The target was a bacterial tRNA-specific adenosine deaminase.

Target sequence: MTAAVDTDQDAHWMRQAIAAARDAEARGEIPVGTCIVSGDTLLAVAGNRTRTDIDPTAHAEMVALREAAHKIGNYRLPHVVVYSTIEPCAMCAGGLVQARVRRLVYGAPDERAGAVESRFRICDTDFLNHRIIVTAGVLEEDCRKLMQQFFRERRGADERMKAEG

Starting nanobody (VHH) sequence: EVQLVESGGGLVQPGGSLRLSCAASGFTVSSYSFGWFRQAPGQEREFVAAILKDDDETDYSDSAEGRFTISRDNAKNTVYLQMNSLKPEDTGVYFCARFDNRVLNLRRAVWGQGTQVTVSS

Structure prediction before any mutation:
């Protein structure tokens, strides 16, 4: 364990998720990253792997959940905190609930498909058998820039192709 | 007018205790979630403790667990943070934050002005 103010701070762990997002982008994936922590212990770090694994369910959150569950030897993770650079979609939010995750921290909202606060409240509903404590907006600008830069590069490429013909 | 005013900070020796108060005006604390956050110079505001609306479910950062207690007193319209076994690492400005729902969305939070806590020998 590191002896520093940053080891148990949300910003510290979100930076780990951001690093995973950047690693995923370098491999040709959408820049989404997740890390999973128990106490001061990092259990899993993952980026998006849908293209890499040819698996439509291999979002960063799902990859990290499977890694953490395997490391612990339990499909329930009741004492973990999950850090994700972007608001989880419906699949991932449901996966976090199934894993009995204690707390979710995310950076940037996903206004179109986010299922924690933006479009649904999957982590906070009486209809499921578990609720997750959620903090939103940790390093939000840094997390937003990852997705915005990815989008801007594609828009710039499209505009150059239009201008050339 | 919605306001949160923190008080109770100060200088304390390691191992000491402080109780922070977050007095609310312009709304009723019972209808909202609250968090305490702290900020050391040059760093981001970091989560310390939360108490959620509806059921008073609480959560703590790893460094606060077992040492700090968040609570609310609806009659006094005030949220508290009892801090025991203080360490130099706890030094910083402590902010109270109000949230509209059980999601602690920092972008939508209403913040107090903060109160300084200094732990040093």
């Amino acid at each position: 364990m590191t002896a520093a103010v940053d080891t148990d701070q949300d910003a510290h762990w979100m930076r780990q998720a951001i690093a995973a997002a950047r690693d995923a982008e370098a491999r040709g994936e959408i820049p989404v990253g997740t890390c999973i922590v128990s106490g001061d212990t990092l259990l899993a770090v993952a980026g998006n792997r849908t293209r890499t694994d040819i698996d439509p369910t291999a979002h960063a959150e799902m990859v990290a959940l499977r890694e953490a569950a395997h490391k612990i030897g339990n499909y329930r993770l009741p004492h973990v905190v999950v850090y994700s650079t972007i608001e989880p979609c419906a699949m991932c939010a449901g996966g976090l609930v199934q894993a009995r995750v204690r707390r979710l921290v995310y950076g940037a909202p996903d206004e179109r498909a986010g299922a924690v606060e933006s479009r649904f409240r999957i982590c906070d509903t009486d209809f499921l058998n578990h609720r997750i404590i959620v903090t939103a907006g940790v390093l939000e600008e840094d997390c937003r820039k990852l997705m915005q830069q990815f989008f801007r590069e594609r828009r710039g490429a499209d505009e150059r192709m239009k201008a050339e013909g | 007018e919605v306001q949160l005013v923190e008080s109770g900070g100060g200088l304390v020796q390691p191992g000491g205790s402080l109780r922070l108060s977050c007095a609310a005006s312009g709304f009723t604390v019972s209808s909202y979630s609250f968090g305490w956050f702290r900020q050391a110079p040059g760093q981001e505001r970091e989560f310390v403790a939360a108490i959620l609306k509806d059921d008073d479910e609480t959560d703590y950062s790893d460094s606060a667990e077992g040492r700090f207690t968040i609570s609310r007193d609806n009659a006094k319209n005030t949220v508290y943070l009892q801090m025991n076994s203080l360490k130099p690492e706890d030094t910083g400005v402590y902010f109270c934050a109000r949230f509209d729902n059980r999601v602690l969305n920092l972008r939508r939070a209403v913040w107090g002005q903060g109160t300084q806590v200094t732990v040093s020998s």

All structures and binding effects described here were predicted by computation, not measured in a laboratory.

## Variant 1: R107N

Arg107, in the binder's CDR3, formed a salt bridge with target Glu140 and lay near the like-charged target Arg144. Its mutation to asparagine was computed to be strongly unfavorable, and the starting design remained the incumbent. The variant could not be placed reliably on the target. A short, neutral amide probably could not replace the charge pair.

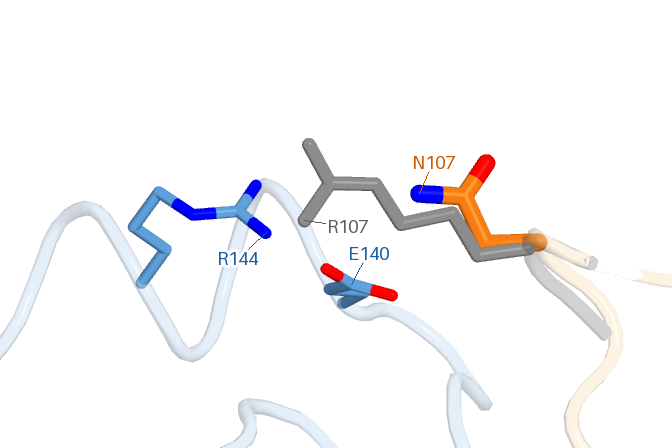
R107N laid onto the earlier design's pose, with the old side chain gray, the new one orange, and target Glu140 and Arg144 blue. In every panel, a dashed line is a polar contact in that particular model; only those that persist from model to model count as bonds in the text.

## Variant 2: D59P

In CDR2, Asp59 paired with target Arg102 and rested against target Ile133. Proline was computed to be favorable here, and this variant became the incumbent. Pro59 gave up the salt bridge but still touched Ile133. Elsewhere, binder Gln43 and Asn101 gained contacts while binder Glu57 and Leu106 lost some. The benefit may have come from these adjustments rather than from any general preference for proline.

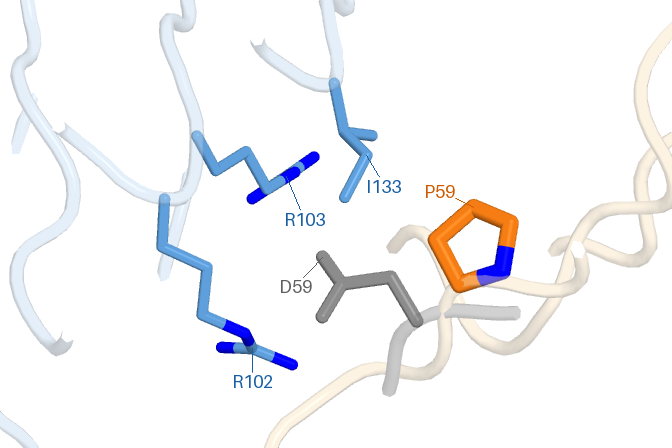
D59P beside target Arg102, Arg103 and Ile133.

## Variant 3: P59A+R102Y

Binder Pro59 touched target Ile133, while the binder's own Arg102, in CDR3, formed a salt bridge with target Asp124. Mutating both was computed to be unfavorable. Ala59 still reached Ile133, and Tyr102 hydrogen-bonded to the backbone of target Val116 and lay against Arg121, Cys123, Asp124 and Val134. Losing either the charge pair or proline's rigidity could have been responsible.

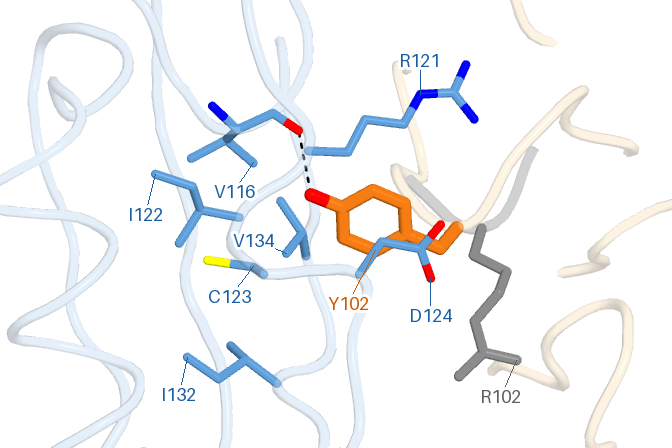
R102Y among target Val116, Arg121, Cys123, Asp124 and Val134.

## Variant 4: N105W

Asn105 of CDR3 hydrogen-bonded to target Glu117 and touched Ala136. The computed effect of tryptophan was strongly unfavorable. Trp105 preserved both interactions and added target Tyr106, Pro109 and Gly137, although binder Glu44 lost target Ala11. These contacts did not explain so large a penalty.

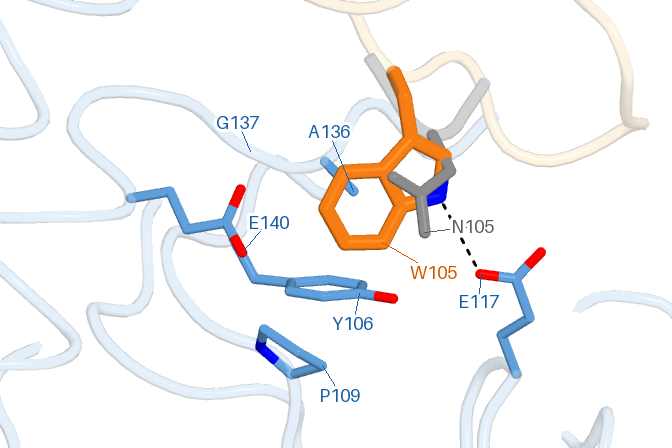
N105W with target Tyr106, Pro109, Glu117, Ala136 and Gly137.

## Variant 5: R107E

This mutation reversed the charge of binder Arg107, the salt-bridge partner of target Glu140. It was computed to be highly unfavorable. Glu107 still lay against Glu140, putting two negative charges side by side. Together with R107N, this suggested that the position needed a positive charge despite the nearby target Arg144.

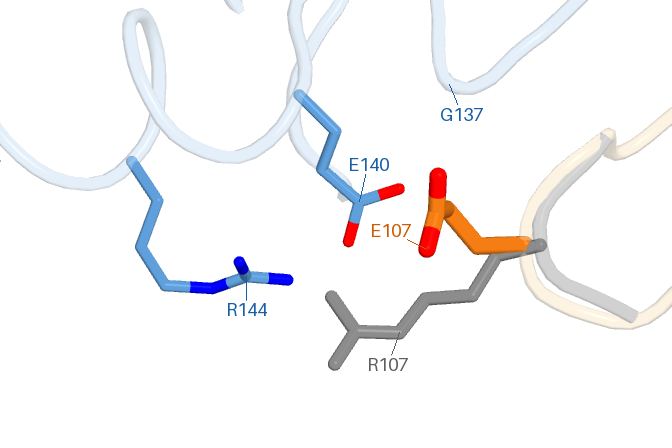
R107E near target Gly137, Glu140 and Arg144.

## Variant 6: V103F

Val103 of CDR3 sat against target Glu117 and Val134. Enlarging it to phenylalanine was computed to be strongly unfavorable. The ring kept those neighbors and reached target Arg121 and Asp124, while binder Asn101 lost its contact with Arg121. The extra bulk may have intruded on the charged patch used by binder Arg102.

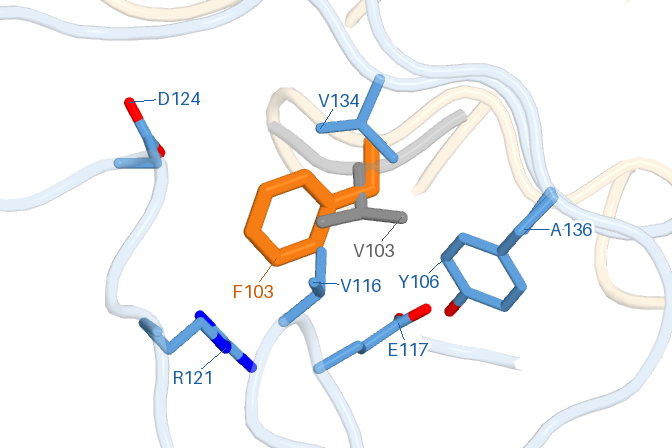
V103F among target Glu117, Arg121, Asp124 and Val134.

## Variant 7: P59V

Valine replaced binder Pro59, which rested on target Ile133. The computed result was very unfavorable. Val59 also touched Ile133, while binder Leu106 gained target Val138 and binder Gln43 lost target Asp8. These small changes offered no clear cause, but hydrophobic contact with Ile133 was apparently not enough.

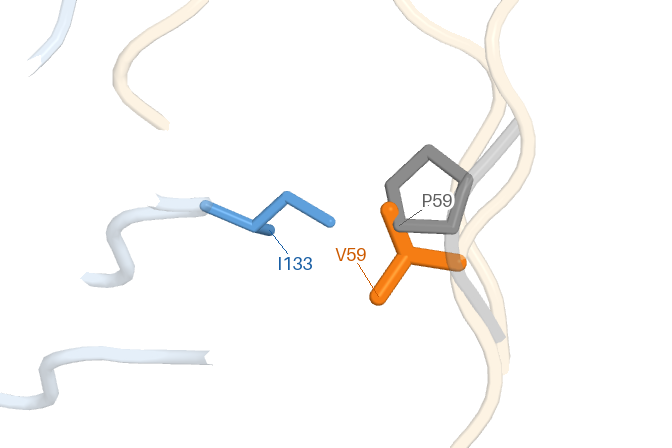
P59V next to target Ile133.

## Variant 8: R102K

Binder Arg102 paired with target Asp124 and lay close to target Arg131. Lysine, which carries the same charge, was computed to be strongly unfavorable. Lys102 lost the salt bridge yet remained near the positive Arg131. Arginine's longer reach and broad guanidinium group were probably needed to engage Asp124.

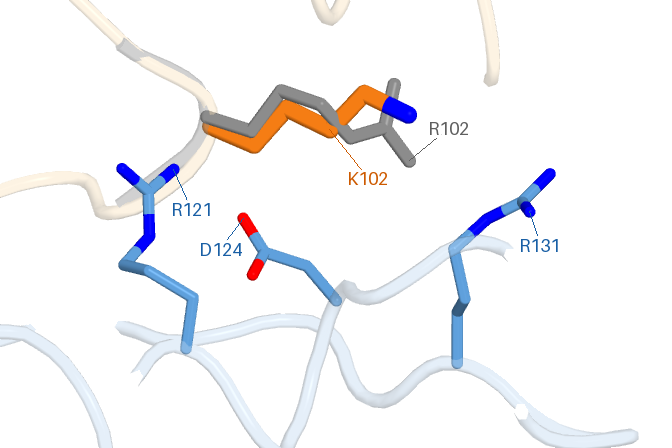
R102K with target Arg121, Asp124 and Arg131.

## Variant 9: L104E

Leu104 of CDR3 made backbone-to-backbone hydrogen bonds with Val134 and Art-free strand neighbor Ala136 of the target. Introducing glutamate was computed to be highly unfavorable. Those bonds survived, and Glu104 added a hydrogen bond to target Thr135. The new bond may not have repaid the cost of drawing a charged group partly out of water.

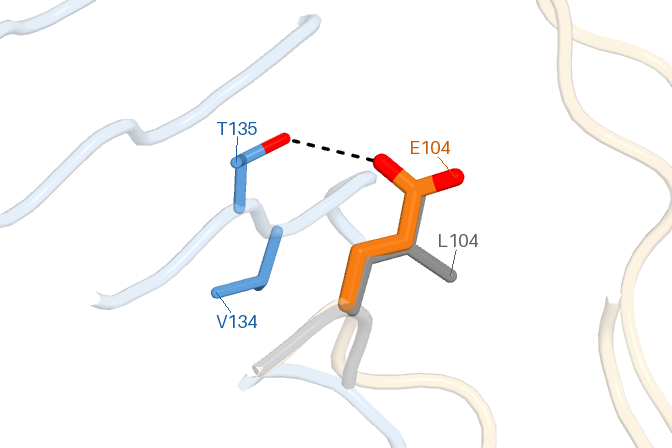
L104E beside target Val134 and Thr135.

## Variant 10: L52Q+E57F

In CDR2, Leu52 had no consistent contact with the target, and Glu57 only grazed target Ile133. The double mutation was computed to be favorable and joined Pro59 in the new incumbent. Gln52 settled against Ile133 and Phe57 against target Arg131. The binder also shifted, bringing its framework Glu44 onto target Asp8, Gln9 and His12. Aromatic rings often sit well against arginine, but neither mutation could be credited separately.

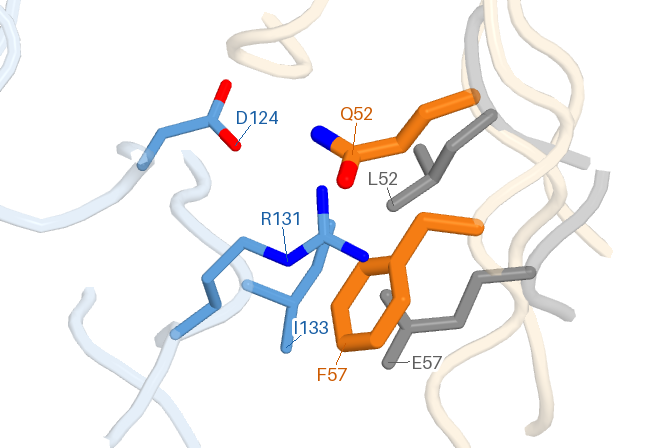
L52Q+E57F with target Asp124, Arg131 and Ile133.

## Variant 11: P59D+L104I

Binder Pro59 and Leu104 both now touched target Ile133, and Leu104 retained its backbone bonds to the target strand. Together, aspartate and isoleucine were computed to be strongly unfavorable, and no dependable model of the complex emerged. Isoleucine branches close to the backbone and might have disturbed the strand pairing, though this variant alone could not separate the two mutations.

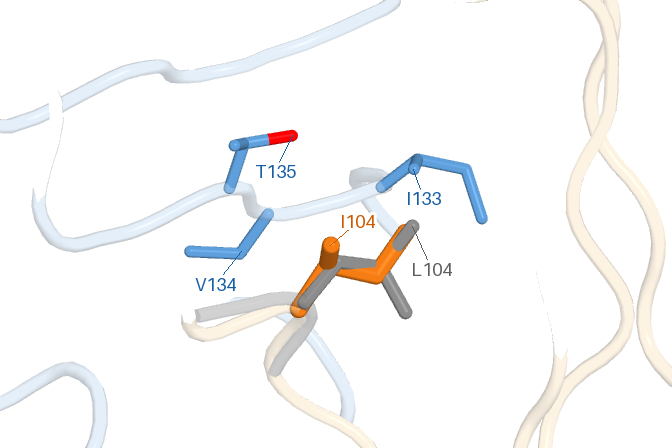
L104I beside target Ile133, Val134 and Thr135.

## Variant 12: Q52F

Binder Gln52 lay against target Ile133. Phenylalanine in its place was computed to be very unfavorable. Phe52 found no lasting partner, and binder Leu104 and Glu44 lost target Ile133 and His12, respectively. Since leucine had also made only inconsistent contact, the site seemed better suited to a flexible polar side chain.

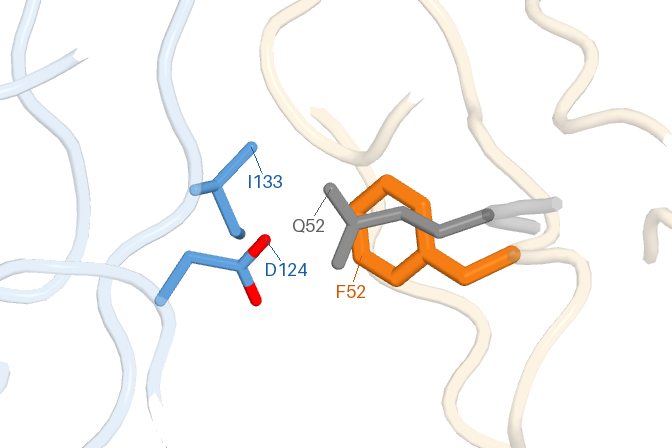
Q52F near target Asp124 and Ile133.

## Variant 13: L104H

Histidine replaced binder Leu104, which touched target Ile133 and bonded to the backbone of Val134 and Ala136. The mutation was computed to be strongly unfavorable, leaving the binder's placement uncertain. A polar ring presumably fitted beside the strand less well than leucine's aliphatic side chain.

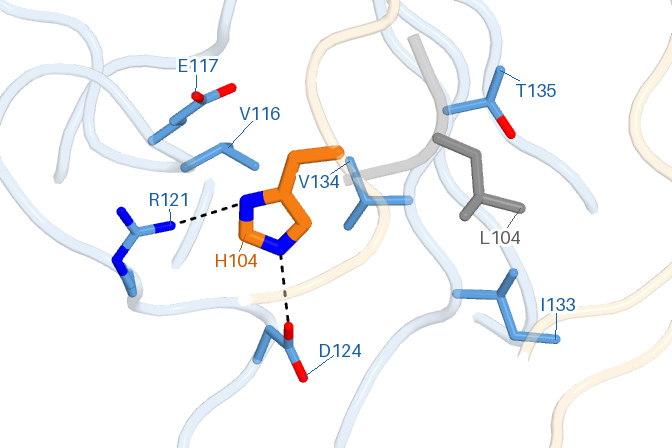
L104H with nearby target residues including Ile133, Val134 and Thr135.

## Variant 14: P59D

Binder Pro59, still against target Ile133, was returned to aspartate. This reversion was computed to be favorable and gave a new incumbent. Asp59 restored the salt bridge to target Arg102. Binder Gln52 gained a hydrogen bond to target Arg131, and binder Ala50 and Phe57 met Ile133 as Leu104 left it.

The contrast with variant 2 suggested that the best residue here depended on its CDR2 neighbors. The result also implicated L104I in variant 11, which differed from this design by that mutation alone.

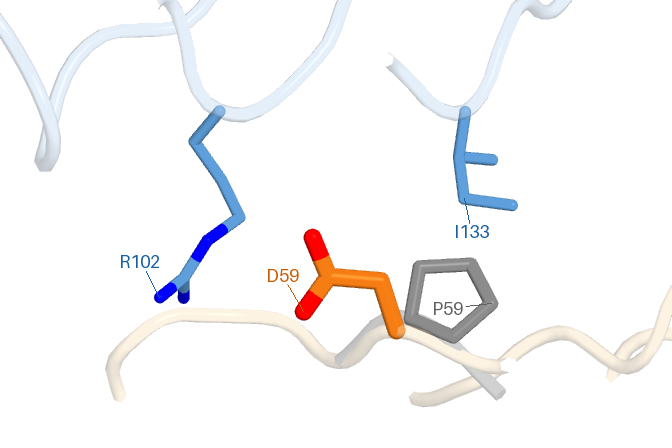
P59D beside target Arg102 and Ile133.

## Variant 15: N105I

In this incumbent, binder Asn105 only brushed target Ala136, Gly137 and Glu140. The computed effect of isoleucine was highly unfavorable. Ile105 lay against target Glu117, and the binder shifted. Its Asn101 and Arg102 gained hydrogen bonds, but its framework Arg45 lost a salt bridge to target Asp8, and Glu44 lost target His12. As with tryptophan, new local packing may have come at the framework's expense.

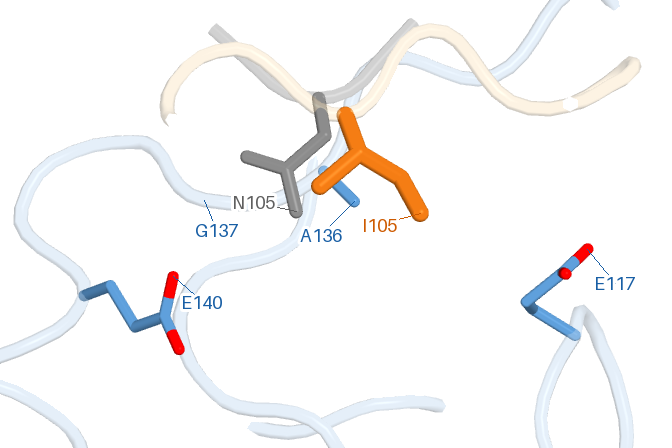
N105I among target Glu117, Ala136, Gly137 and Glu140.

## Variant 16: V103Y

Binder Val103, against target Glu117 and Val134, was mutated to tyrosine. The change was computed to be strongly unfavorable, and no trustworthy binding arrangement was found. Read alongside V103F, this suggested that the site accommodated aromatic rings poorly.

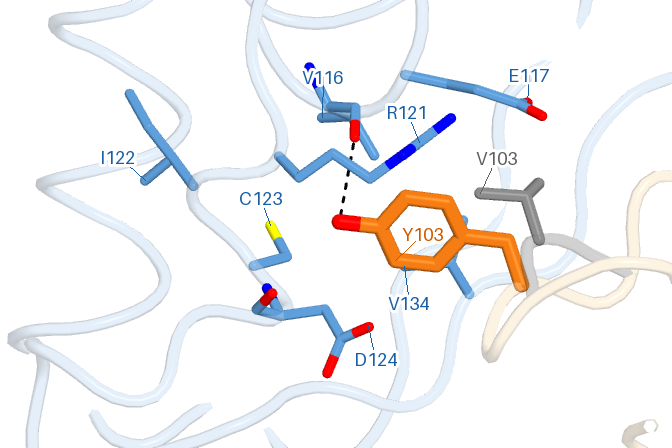
V103Y among target Glu117, Arg121, Asp124 and Val134.

## The final design and its lessons

Variant 14 was the best design overall. It differed from the start only by L52Q+E57F, yet its binding was computed to be far more favorable.

Final sequence: EVQLVESGGGLVQPGGSLRLSCAASGFTVSSYSFGWFRQAPGQEREFVAAIQKDDDFTDYSDSAEGRFTISRDNAKNTVYLQMNSLKPEDTGVYFCARFDNRVLNLRRAVWGQGTQVTVSS

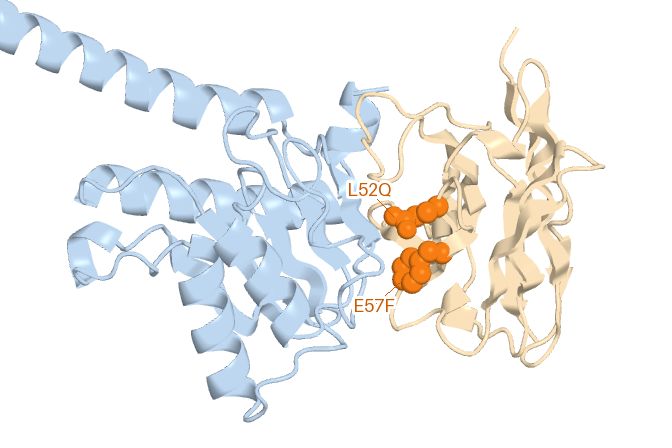
The final complex, with the target pale blue, the binder pale orange and the side chains changed by L52Q+E57F as orange spheres.

The predictions favored a CDR3 that paired with the target strand at Val134 and Ala136 through the backbones of binder Leu104 and Leu106. Around this pairing, they favored arginines at binder positions 102 and 107 for target Asp124 and Glu140, a compact valine at 103, leucine at 104 and a small, polar asparagine at 105.

In CDR2, the preferred combination was polar Gln52 and aromatic Phe57 against target Arg131 and Ile133. With that pair present, acidic Asp59 was favored opposite target Arg102. The modelled interface also drew on framework residues that were never varied: Glu44, Arg45 and Glu46 around target Asp8 and Gln9, Phe47 on target Arg103 and Ile133, and Asp62 and Glu65 paired with target Arg102.

The predictions argued against lysine at binder position 102, asparagine or glutamate at 107, aromatic rings at 52 or 103, valine at 59, bulky hydrophobic residues at 105, and charged, polar or β-branched replacements at 104. Additional contacts alone were a poor guide to predicted binding.